How does a small protein hold on to a surface that is both oily and charged? The target here, a globin-sensor domain-containing protein from Oceanithermus, presents aromatic rings and valines bordered by acidic side chains and arginines. A binder has to cover the nonpolar part while accommodating the charges around it. All structures and binding effects described here are computed, not measured.

Target sequence: MDFHAIAQRAIGDMPPETRFRPEDAEVIRAHRDLILPLAEEYVTSFYDVLFAHEPTRDVFEEGERPEREATQVDFFRRIVEGPHDDEFFAWLAFVGPVHVVRQVSNPMMLAMLDYMVLYVMKKFRGHEDAEAVTEAFVRLGATLGAIISYGYEVAWQEALQNVVGMPPALVQRMVHEEAQRMFPLRSHGAS

Starting binder, a 64-residue minibinder: MSDDDDFDNLTDAELKKKAEEAAAKHPDDAFYFRAVLRTVLNTENPDFKAFARKLLADIISFFQ

Here is the predicted structure of the unmutated complex.
Amino acid sequence: MDFHAIAQRAIGDMPPETRFRPEDAEVIRAHRDLILPLAEEYVTSFYDVLFAHEPTRDVFEEGERPEREATQVDFFRRIVEGPHDDEFFAWLAFVGPVHVVRQVSNPMMLAMLDYMVLYVMKKFRGHEDAEAVTEAFVRLGATLGAIISYGYEVAWQEALQNVVGMPPALVQRMVHEEAQRMFPLRSHGAS
Amino acid sequence: MSDDDDFDNLTDAELKKKAEEAAAKHPDDAFYFRAVLRTVLNTENPDFKAFARKLLADIISFFQ
């Protein structure tokens, strides 16, 4: 897989207004002393939510939670600290493929990103820069979600092709033909 | 990278060694190496194993 190409394609499909911006990175950096200490409490809070909900609890193996929380803490610190360059976005592009092998669904990933944004918003309530920090995290979350979900899609299709043993061109044709048979009056960019 | 093209020639033990070396050099990302390696070593489906091996090689190459 070409992780740079995955990141570039995912970001390129987003309208510029929704993308993470250099100005957002500056806002986050300016408030890093308030944001970074949230990492462990935010992650613990989110994992309590996951374990209280049977469908998400059942994704985890016995005893896995401490390592998964530590990984999420490191992930949060990395996305706050940056640098938010092309290598950072390419790094995000392999998270989706890892979720395929770990059976972490895109709804669960998106819920984690949304919970992060809401957690930061709550902690900045009343701060003079609350709106700017929240907007920066909204665009960060949207950009992360686009890259991770597209990387997931690419990897899932590749895994399926390997398991079924079909050439990629044949799989693409079969999916397009079946989608058109199922939805004959609709047009999709996936075709 | 040519390393991605050569992953079929590595044994599971050789690939494990490469993944552990990469995780040691990049401790903040070690979970990703270990998570995919665990799938490589434990999956009973040979075609899914081939996918997971390729993914692990691609991730290792990204950090080189």

The binder's second helix lies against the target's Glu67, Val98 and Arg102, and its third against the target's Phe3, Phe94 and Val101. Every edit is to the binder, and each variant is built from and compared with the best design so far, called the parent sequence.

Should p.Ala35Ser with p.Ile59Leu be avoided?

Result: Not necessarily; the pair is predicted to be neutral, and the parent sequence stays. In the second helix, Ser35 keeps alanine's contact with the target's Arg102 and adds a hydrogen bond. In the third, Leu59 covers the target's Phe3 and Phe94 as isoleucine does. An exposed hydrogen bond may gain little because it replaces bonds to water.

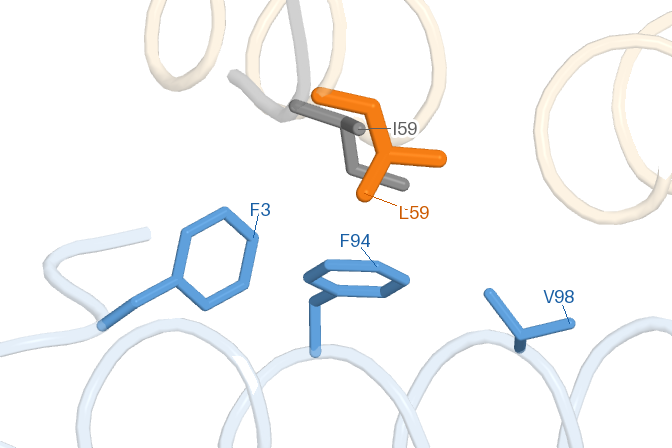
The p.Ile59Leu edit beside target Phe3, Phe94 and Val98, with the old side chain gray, the new one orange and target residues blue. Here and below, any dashes link polar atoms that lie close in one sampled model; the text follows the consensus of the predictions, so the two can differ.

For binding to the target, is the variant with p.Asp28Ala, p.Tyr32His and p.Phe62Leu an upgrade or a downgrade?

Result: A predicted upgrade, and it becomes the parent sequence. The binder's loop residue Asp28 sits near the target's Asp74, like charge against like, whereas alanine simply rests against it. His32 keeps tyrosine's contacts with target Phe94 and Val98. Leu62 holds target Phe3, Ala90 and Phe94 but gives up His4 and Trp91. Relief of repulsion is a plausible cause, though the edits are not tested separately.

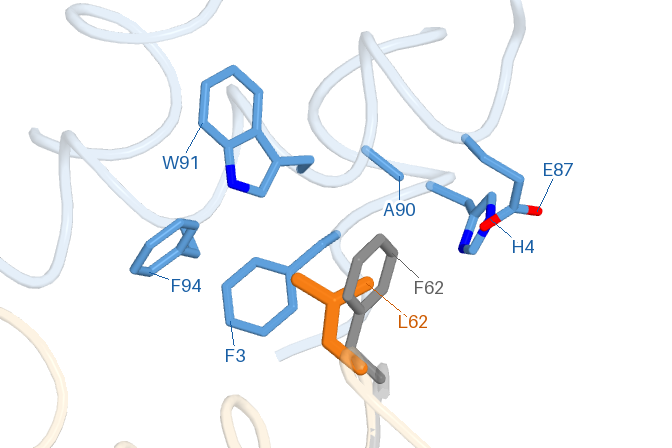
The p.Phe62Leu edit among target Phe3, His4, Ala90, Trp91 and Phe94.

Would p.Asp29Asn, p.Phe48Tyr and p.Phe51Gln strengthen the binder's grip?

Result: No, the predicted grip is far weaker, and the edits are dropped. In the parent sequence, Asp29 hydrogen-bonds to the target's Trp91, while Phe48 and Phe51 of the third helix gather around the target's Ala159. The variant cannot be placed reliably, so its contacts are unknown. Making both phenylalanine positions more polar may spoil that nonpolar packing.

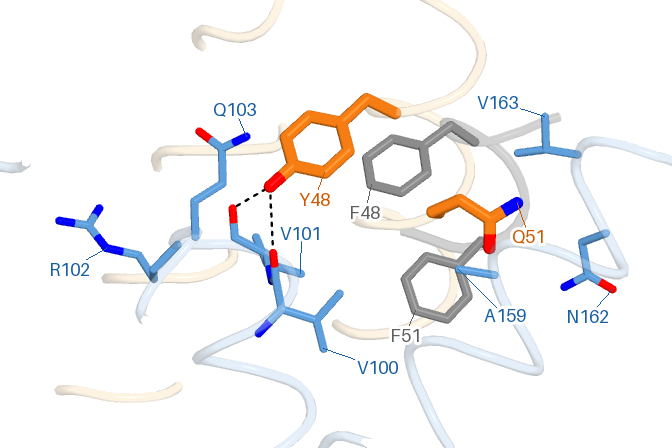
The p.Phe51Gln and p.Phe48Tyr edits near target Val101, Ala159 and Val163.

Should p.Phe31Trp with p.Ala35Ser be avoided?

Result: Not necessarily; modelled binding is about the same, so the parent sequence stands. The binder's Phe31, in the second helix, lies along the target's Glu64, Glu67, Arg68 and Arg102. Tryptophan fills the same place, reaches target Val98 and donates a hydrogen bond to Glu64. Ser35 again bonds to Arg102. Extra hydrogen bonds need not add up to a gain.

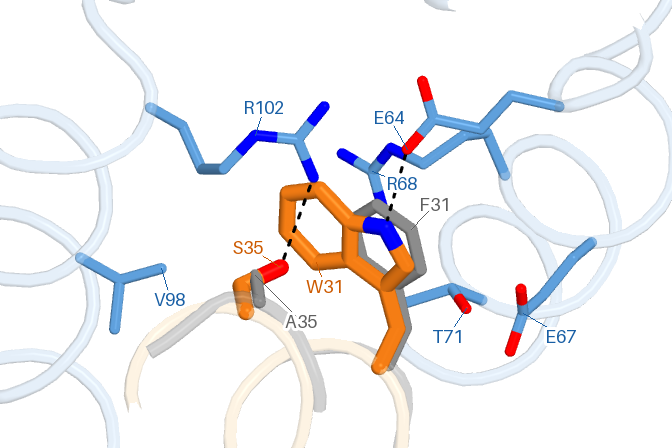
The p.Phe31Trp and p.Ala35Ser edits beside target Glu64, Glu67, Arg68 and Arg102.

Is the variant with p.Asp58Met and p.Ile59Val an upgrade or a downgrade?

Result: A large predicted downgrade, which is discarded. The binder's Asp58, in the third helix, hydrogen-bonds to the backbone of the target's Met1, and methionine is a poor substitute in that role. Valine offers less surface than isoleucine to target Phe3 and Phe94. Either loss could matter, but no dependable model of the complex emerges.

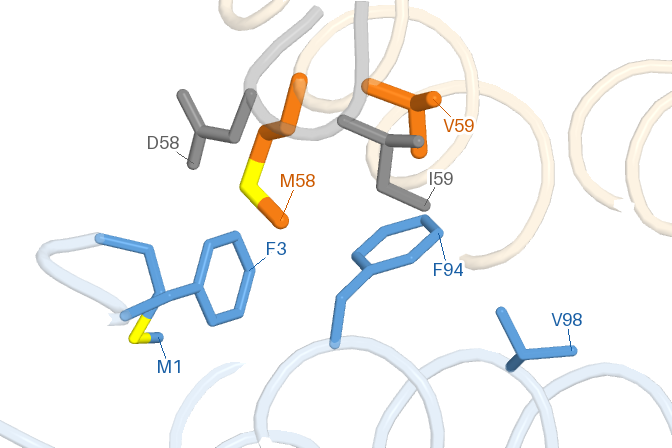
The p.Asp58Met and p.Ile59Val edits near target Met1, Phe3 and Phe94.

Would p.Phe31Ser, p.Val36Ala, p.Phe51Tyr and p.Leu55Phe tighten the hold on the target?

Result: No, computed binding falls sharply, and the parent sequence is kept. The binder loses its ring at position 31 and shortens Val36, which grazes target Val98 and Val101. It also adds a hydroxyl near target Ala155 and Ala159, and bulk against Pro97. With the variant's placement uncertain, gaps and crowding are both possible causes.

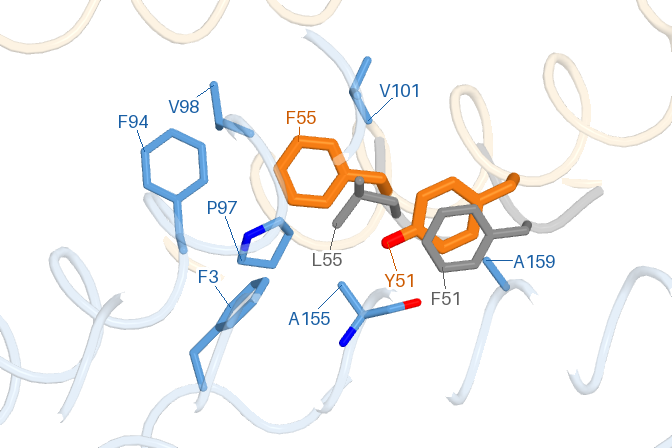
The p.Phe51Tyr and p.Leu55Phe edits near target Pro97, Val101, Ala155 and Ala159.

Should p.Phe31Trp with p.Leu62Phe be avoided?

Result: Not necessarily; predicted binding barely moves, and neither edit is carried forward. Trp31 again bonds to the target's Glu64. The restored Phe62 regains target His4 and Trp91 and reaches Glu87, but loses Phe94. Position 62 seems able to use either hydrophobic side chain.

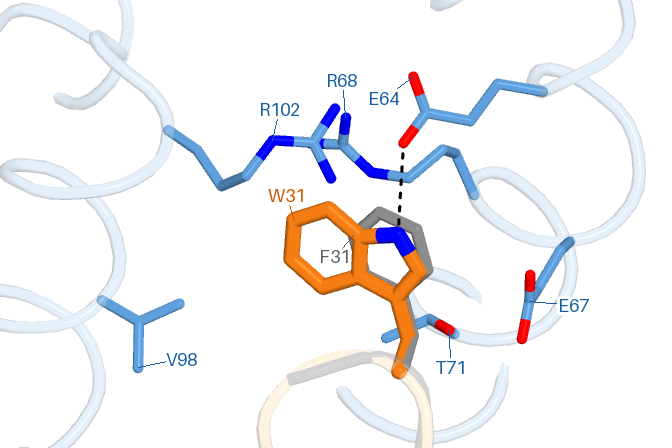
The p.Phe31Trp edit among target Glu64, Glu67, Arg68, Thr71 and Arg102.

Is the variant with p.Phe31Thr and p.Arg34Lys an upgrade or a downgrade?

Result: A predicted downgrade, so it is set aside. Threonine is too small to span the target side chains that Phe31 covers. The binder's Arg34 forms a salt bridge with the target's Glu67, and lysine keeps the charge but has a shorter reach. The variant's position is too uncertain to show which change matters.

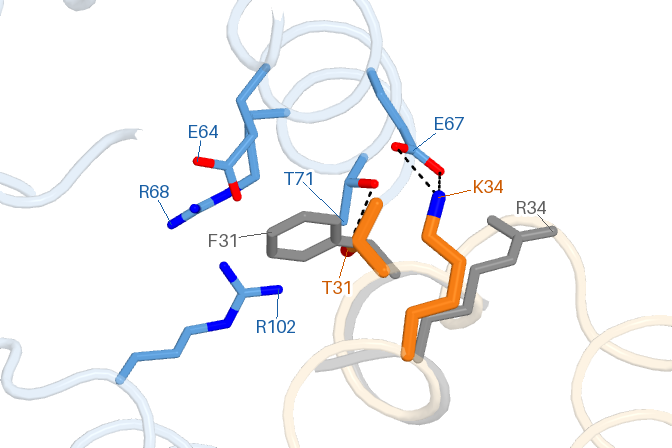
The p.Phe31Thr and p.Arg34Lys edits near target Glu64, Glu67 and Arg68.

Would p.Phe31Gln, p.His32Thr and p.Ala50Ser strengthen the grip?

Result: No, the modelled grip weakens greatly, and the parent sequence remains. Two neighboring binder rings disappear, one from beside the target's Glu67 and Arg68, the other from Phe94 and Val98. Ala50 only brushes target Asn162, so the rings are the likelier explanation, although there is no trustworthy complex to inspect.

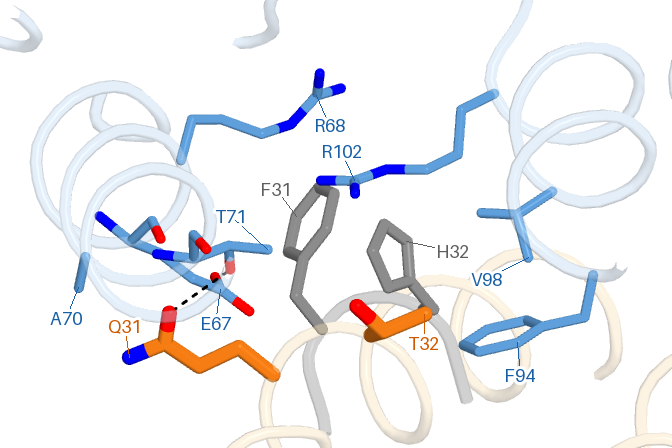
The p.Phe31Gln and p.His32Thr edits near target Glu67, Arg68, Phe94 and Val98.

Should the combination of p.Phe31Leu, p.His32Gly, p.Asn45Asp and p.Asp58Glu be avoided?

Result: Yes, predicted binding drops steeply, and the variant is rejected without a clear binding arrangement. Leucine lacks Phe31's flat face, and glycine removes the side chain touching target Phe94 and Val98 while possibly loosening the helix. Glutamate may overshoot Asp58's bond to target Met1. The binder's loop residue Asn45 hardly meets target Val163, making it a weaker suspect.

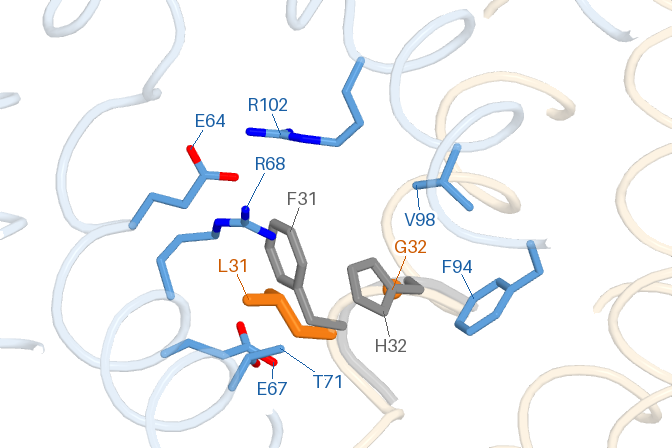
The p.Phe31Leu and p.His32Gly edits, overlaid on the parent's pose, near target Glu67, Arg68, Phe94 and Val98.

Is the variant with p.His32Ile and p.Asp58Phe an upgrade or a downgrade?

Result: A severe downgrade in the prediction, and it goes no further. Isoleucine puts a branched side chain where a ring meets target Phe94 and Val98, and phenylalanine cannot make Asp58's hydrogen bond to target Met1. No convincing complex is found. Shape and polar pairing may count for more here than added hydrophobicity.

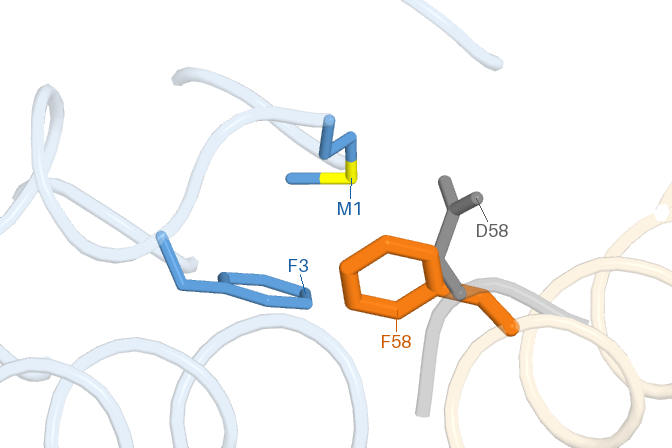
The p.Asp58Phe edit beside target Met1 and Phe3.

Would p.Asp29Phe with p.Phe31Trp strengthen the binder's hold?

Result: Yes, predicted binding improves, and this becomes the parent sequence. The binder's loop residue 29 trades its hydrogen bond to the target's Trp91 for packing against Phe75, Trp91, Phe94 and Val95, a natural home for an aromatic ring. Trp31 bonds to target Glu64 and makes a backbone hydrogen bond with Thr71. Since earlier Trp31 variants are neutral, Phe29 probably drives the gain, though the two may cooperate.

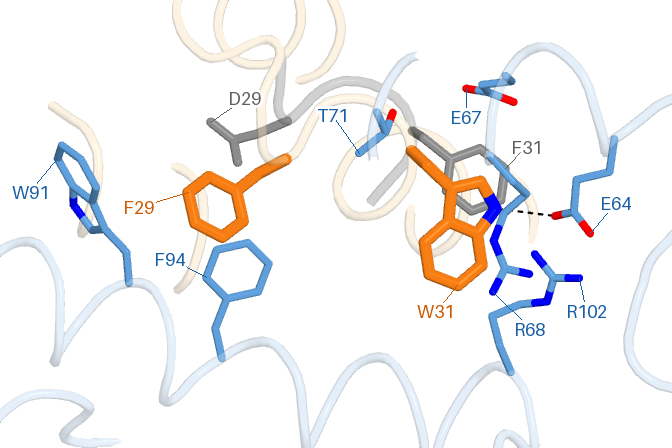
The p.Phe31Trp and p.Asp29Phe edits among target Glu64, Thr71, Trp91 and Phe94.

Should p.Met1Ile with p.His26Ile be avoided?

Result: Not necessarily; the computed effect is neutral, and the parent sequence is unchanged. The binder's first residue has no lasting target contact in either form. Its loop residue His26 rests on target Trp91, which isoleucine only skims, so this contact appears dispensable.

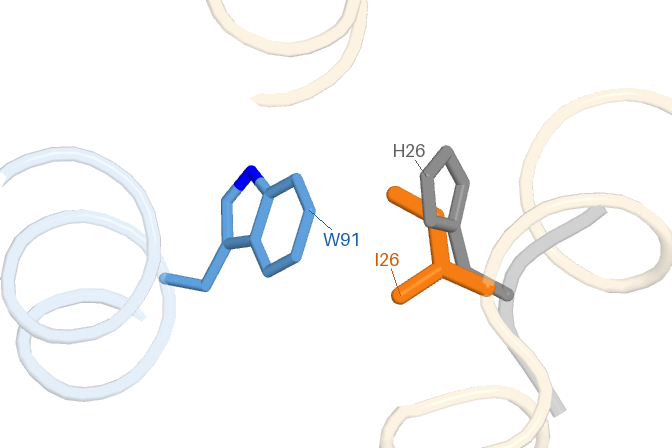
The p.His26Ile edit beside target Trp91.

Is the variant with p.Trp31Asp, p.Phe51Glu and p.Phe63Met an upgrade or a downgrade?

Result: A major predicted downgrade, and the edits are abandoned. Aspartate would bring negative charge to the target's Glu64 and Glu67, and glutamate would do the same near its Glu158. Methionine replaces a ring lying on target Trp91 and Phe94. Repulsion and lost packing are reasonable guesses, as the variant has no well-defined placement.

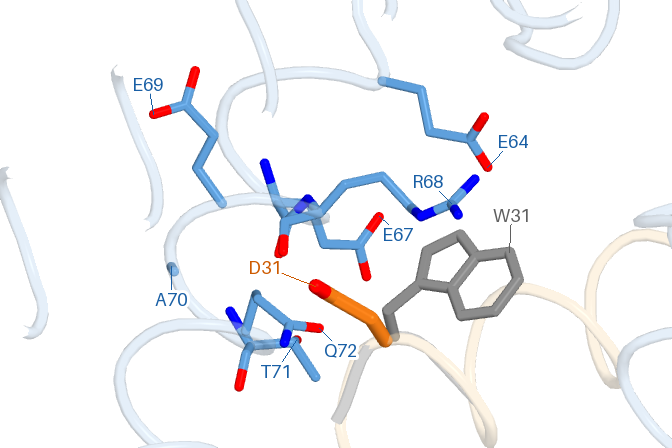
The p.Trp31Asp edit, overlaid on the parent's pose, near target Glu64, Glu67, Arg68 and Thr71.

Would p.Asp3Thr, p.Ala52Ser, p.Ala57Ile and p.Phe63Leu strengthen the grip?

Result: Yes, the modelled grip is stronger, and all four edits enter the parent sequence. Binder positions 3 and 57 make no persistent target contact before or after, and Ser52 just reaches target Val101. Leu63, at the end of the third helix, keeps target Trp91 but loses Phe94. These contacts do not explain the gain.

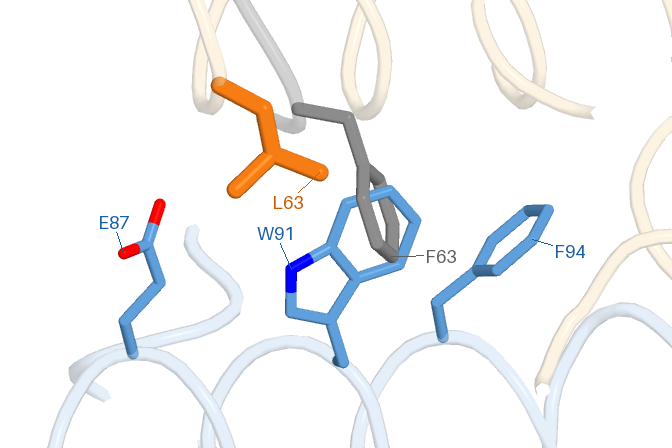
The p.Phe63Leu edit near target Glu87, Trp91 and Phe94.

Should p.Phe33Ile with p.Asp47Tyr be avoided?

Result: No, the pair boosts predicted binding and is carried forward. Ile33, in the second helix, gives up phenylalanine's contact with target Trp91, and the binder's His32 loses Phe94. Position 47 has no stable target contact as either residue. Again, the contacts leave the improvement unexplained.

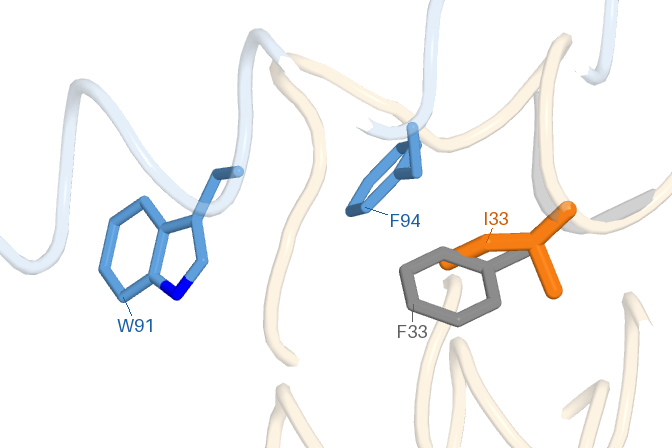
The p.Phe33Ile edit near target Trp91 and Phe94.

Is the variant with p.Ala35Leu, p.Leu55Ile and p.Leu62Gln an upgrade or a downgrade?

Result: A large predicted downgrade, so the parent sequence holds. Leu35 may crowd the target's Arg102, where alanine and serine both fit. Ile55 changes the shape presented to target Phe3 and Pro97, and Gln62 offers a polar amide to target Phe3, Ala90, Trp91 and Phe94. Without a reliable complex, these causes cannot be separated.

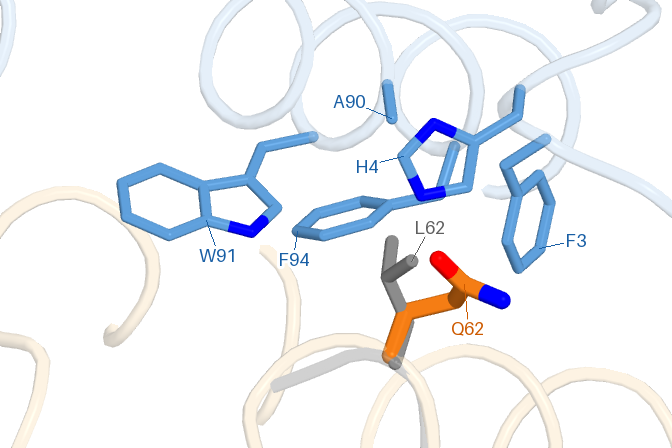
The p.Leu62Gln edit, overlaid on the parent's pose, among target Phe3, Ala90, Trp91 and Phe94.

The best design is the variant that adds p.Phe33Ile and p.Asp47Tyr. It is predicted to bind far better than the start, with a confidently modelled interface. It also carries p.Asp3Thr, p.Asp28Ala, p.Asp29Phe, p.Phe31Trp, p.Tyr32His, p.Ala52Ser, p.Ala57Ile, p.Phe62Leu and p.Phe63Leu.

Final sequence: MSTDDDFDNLTDAELKKKAEEAAAKHPAFAWHIRAVLRTVLNTENPYFKAFSRKLLIDIISLLQ

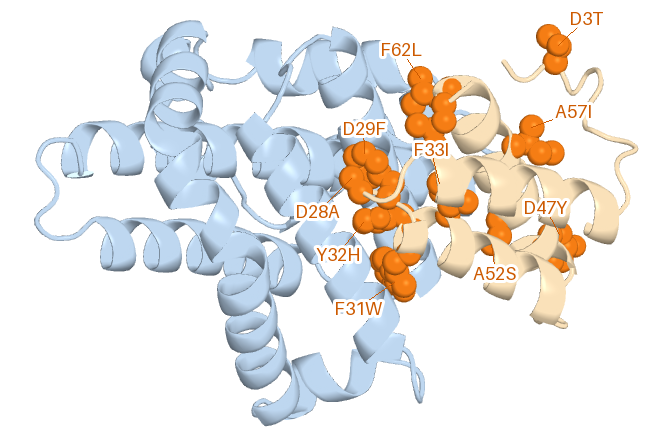
The whole final complex, with the target pale blue, the binder pale orange and side chains that differ from the start as orange spheres.

What does this target want from a binder? The predictions favor broad nonpolar coverage of the target's Phe3, Phe75, Trp91, Phe94 and Val101, supplied by binder Phe29, Phe48 and Phe51 and by hydrophobic side chains at 55, 59, 62 and 63. They favor a large aromatic at binder position 31, a ring at 32 and a small residue at 35. Around the edge, the best model has an uncharged binder residue 28 beside target Asp74, binder Arg34 and Arg38 paired with target glutamates, and binder Asp58 bonded to the backbone of target Met1.

The predictions argue against acids facing the target's acids, non-aromatic residues at binder position 31, more polar side chains at 51 or 62, and replacing Asp58. Because every variant combines edits, these are patterns across variants, and no single position's effect is isolated.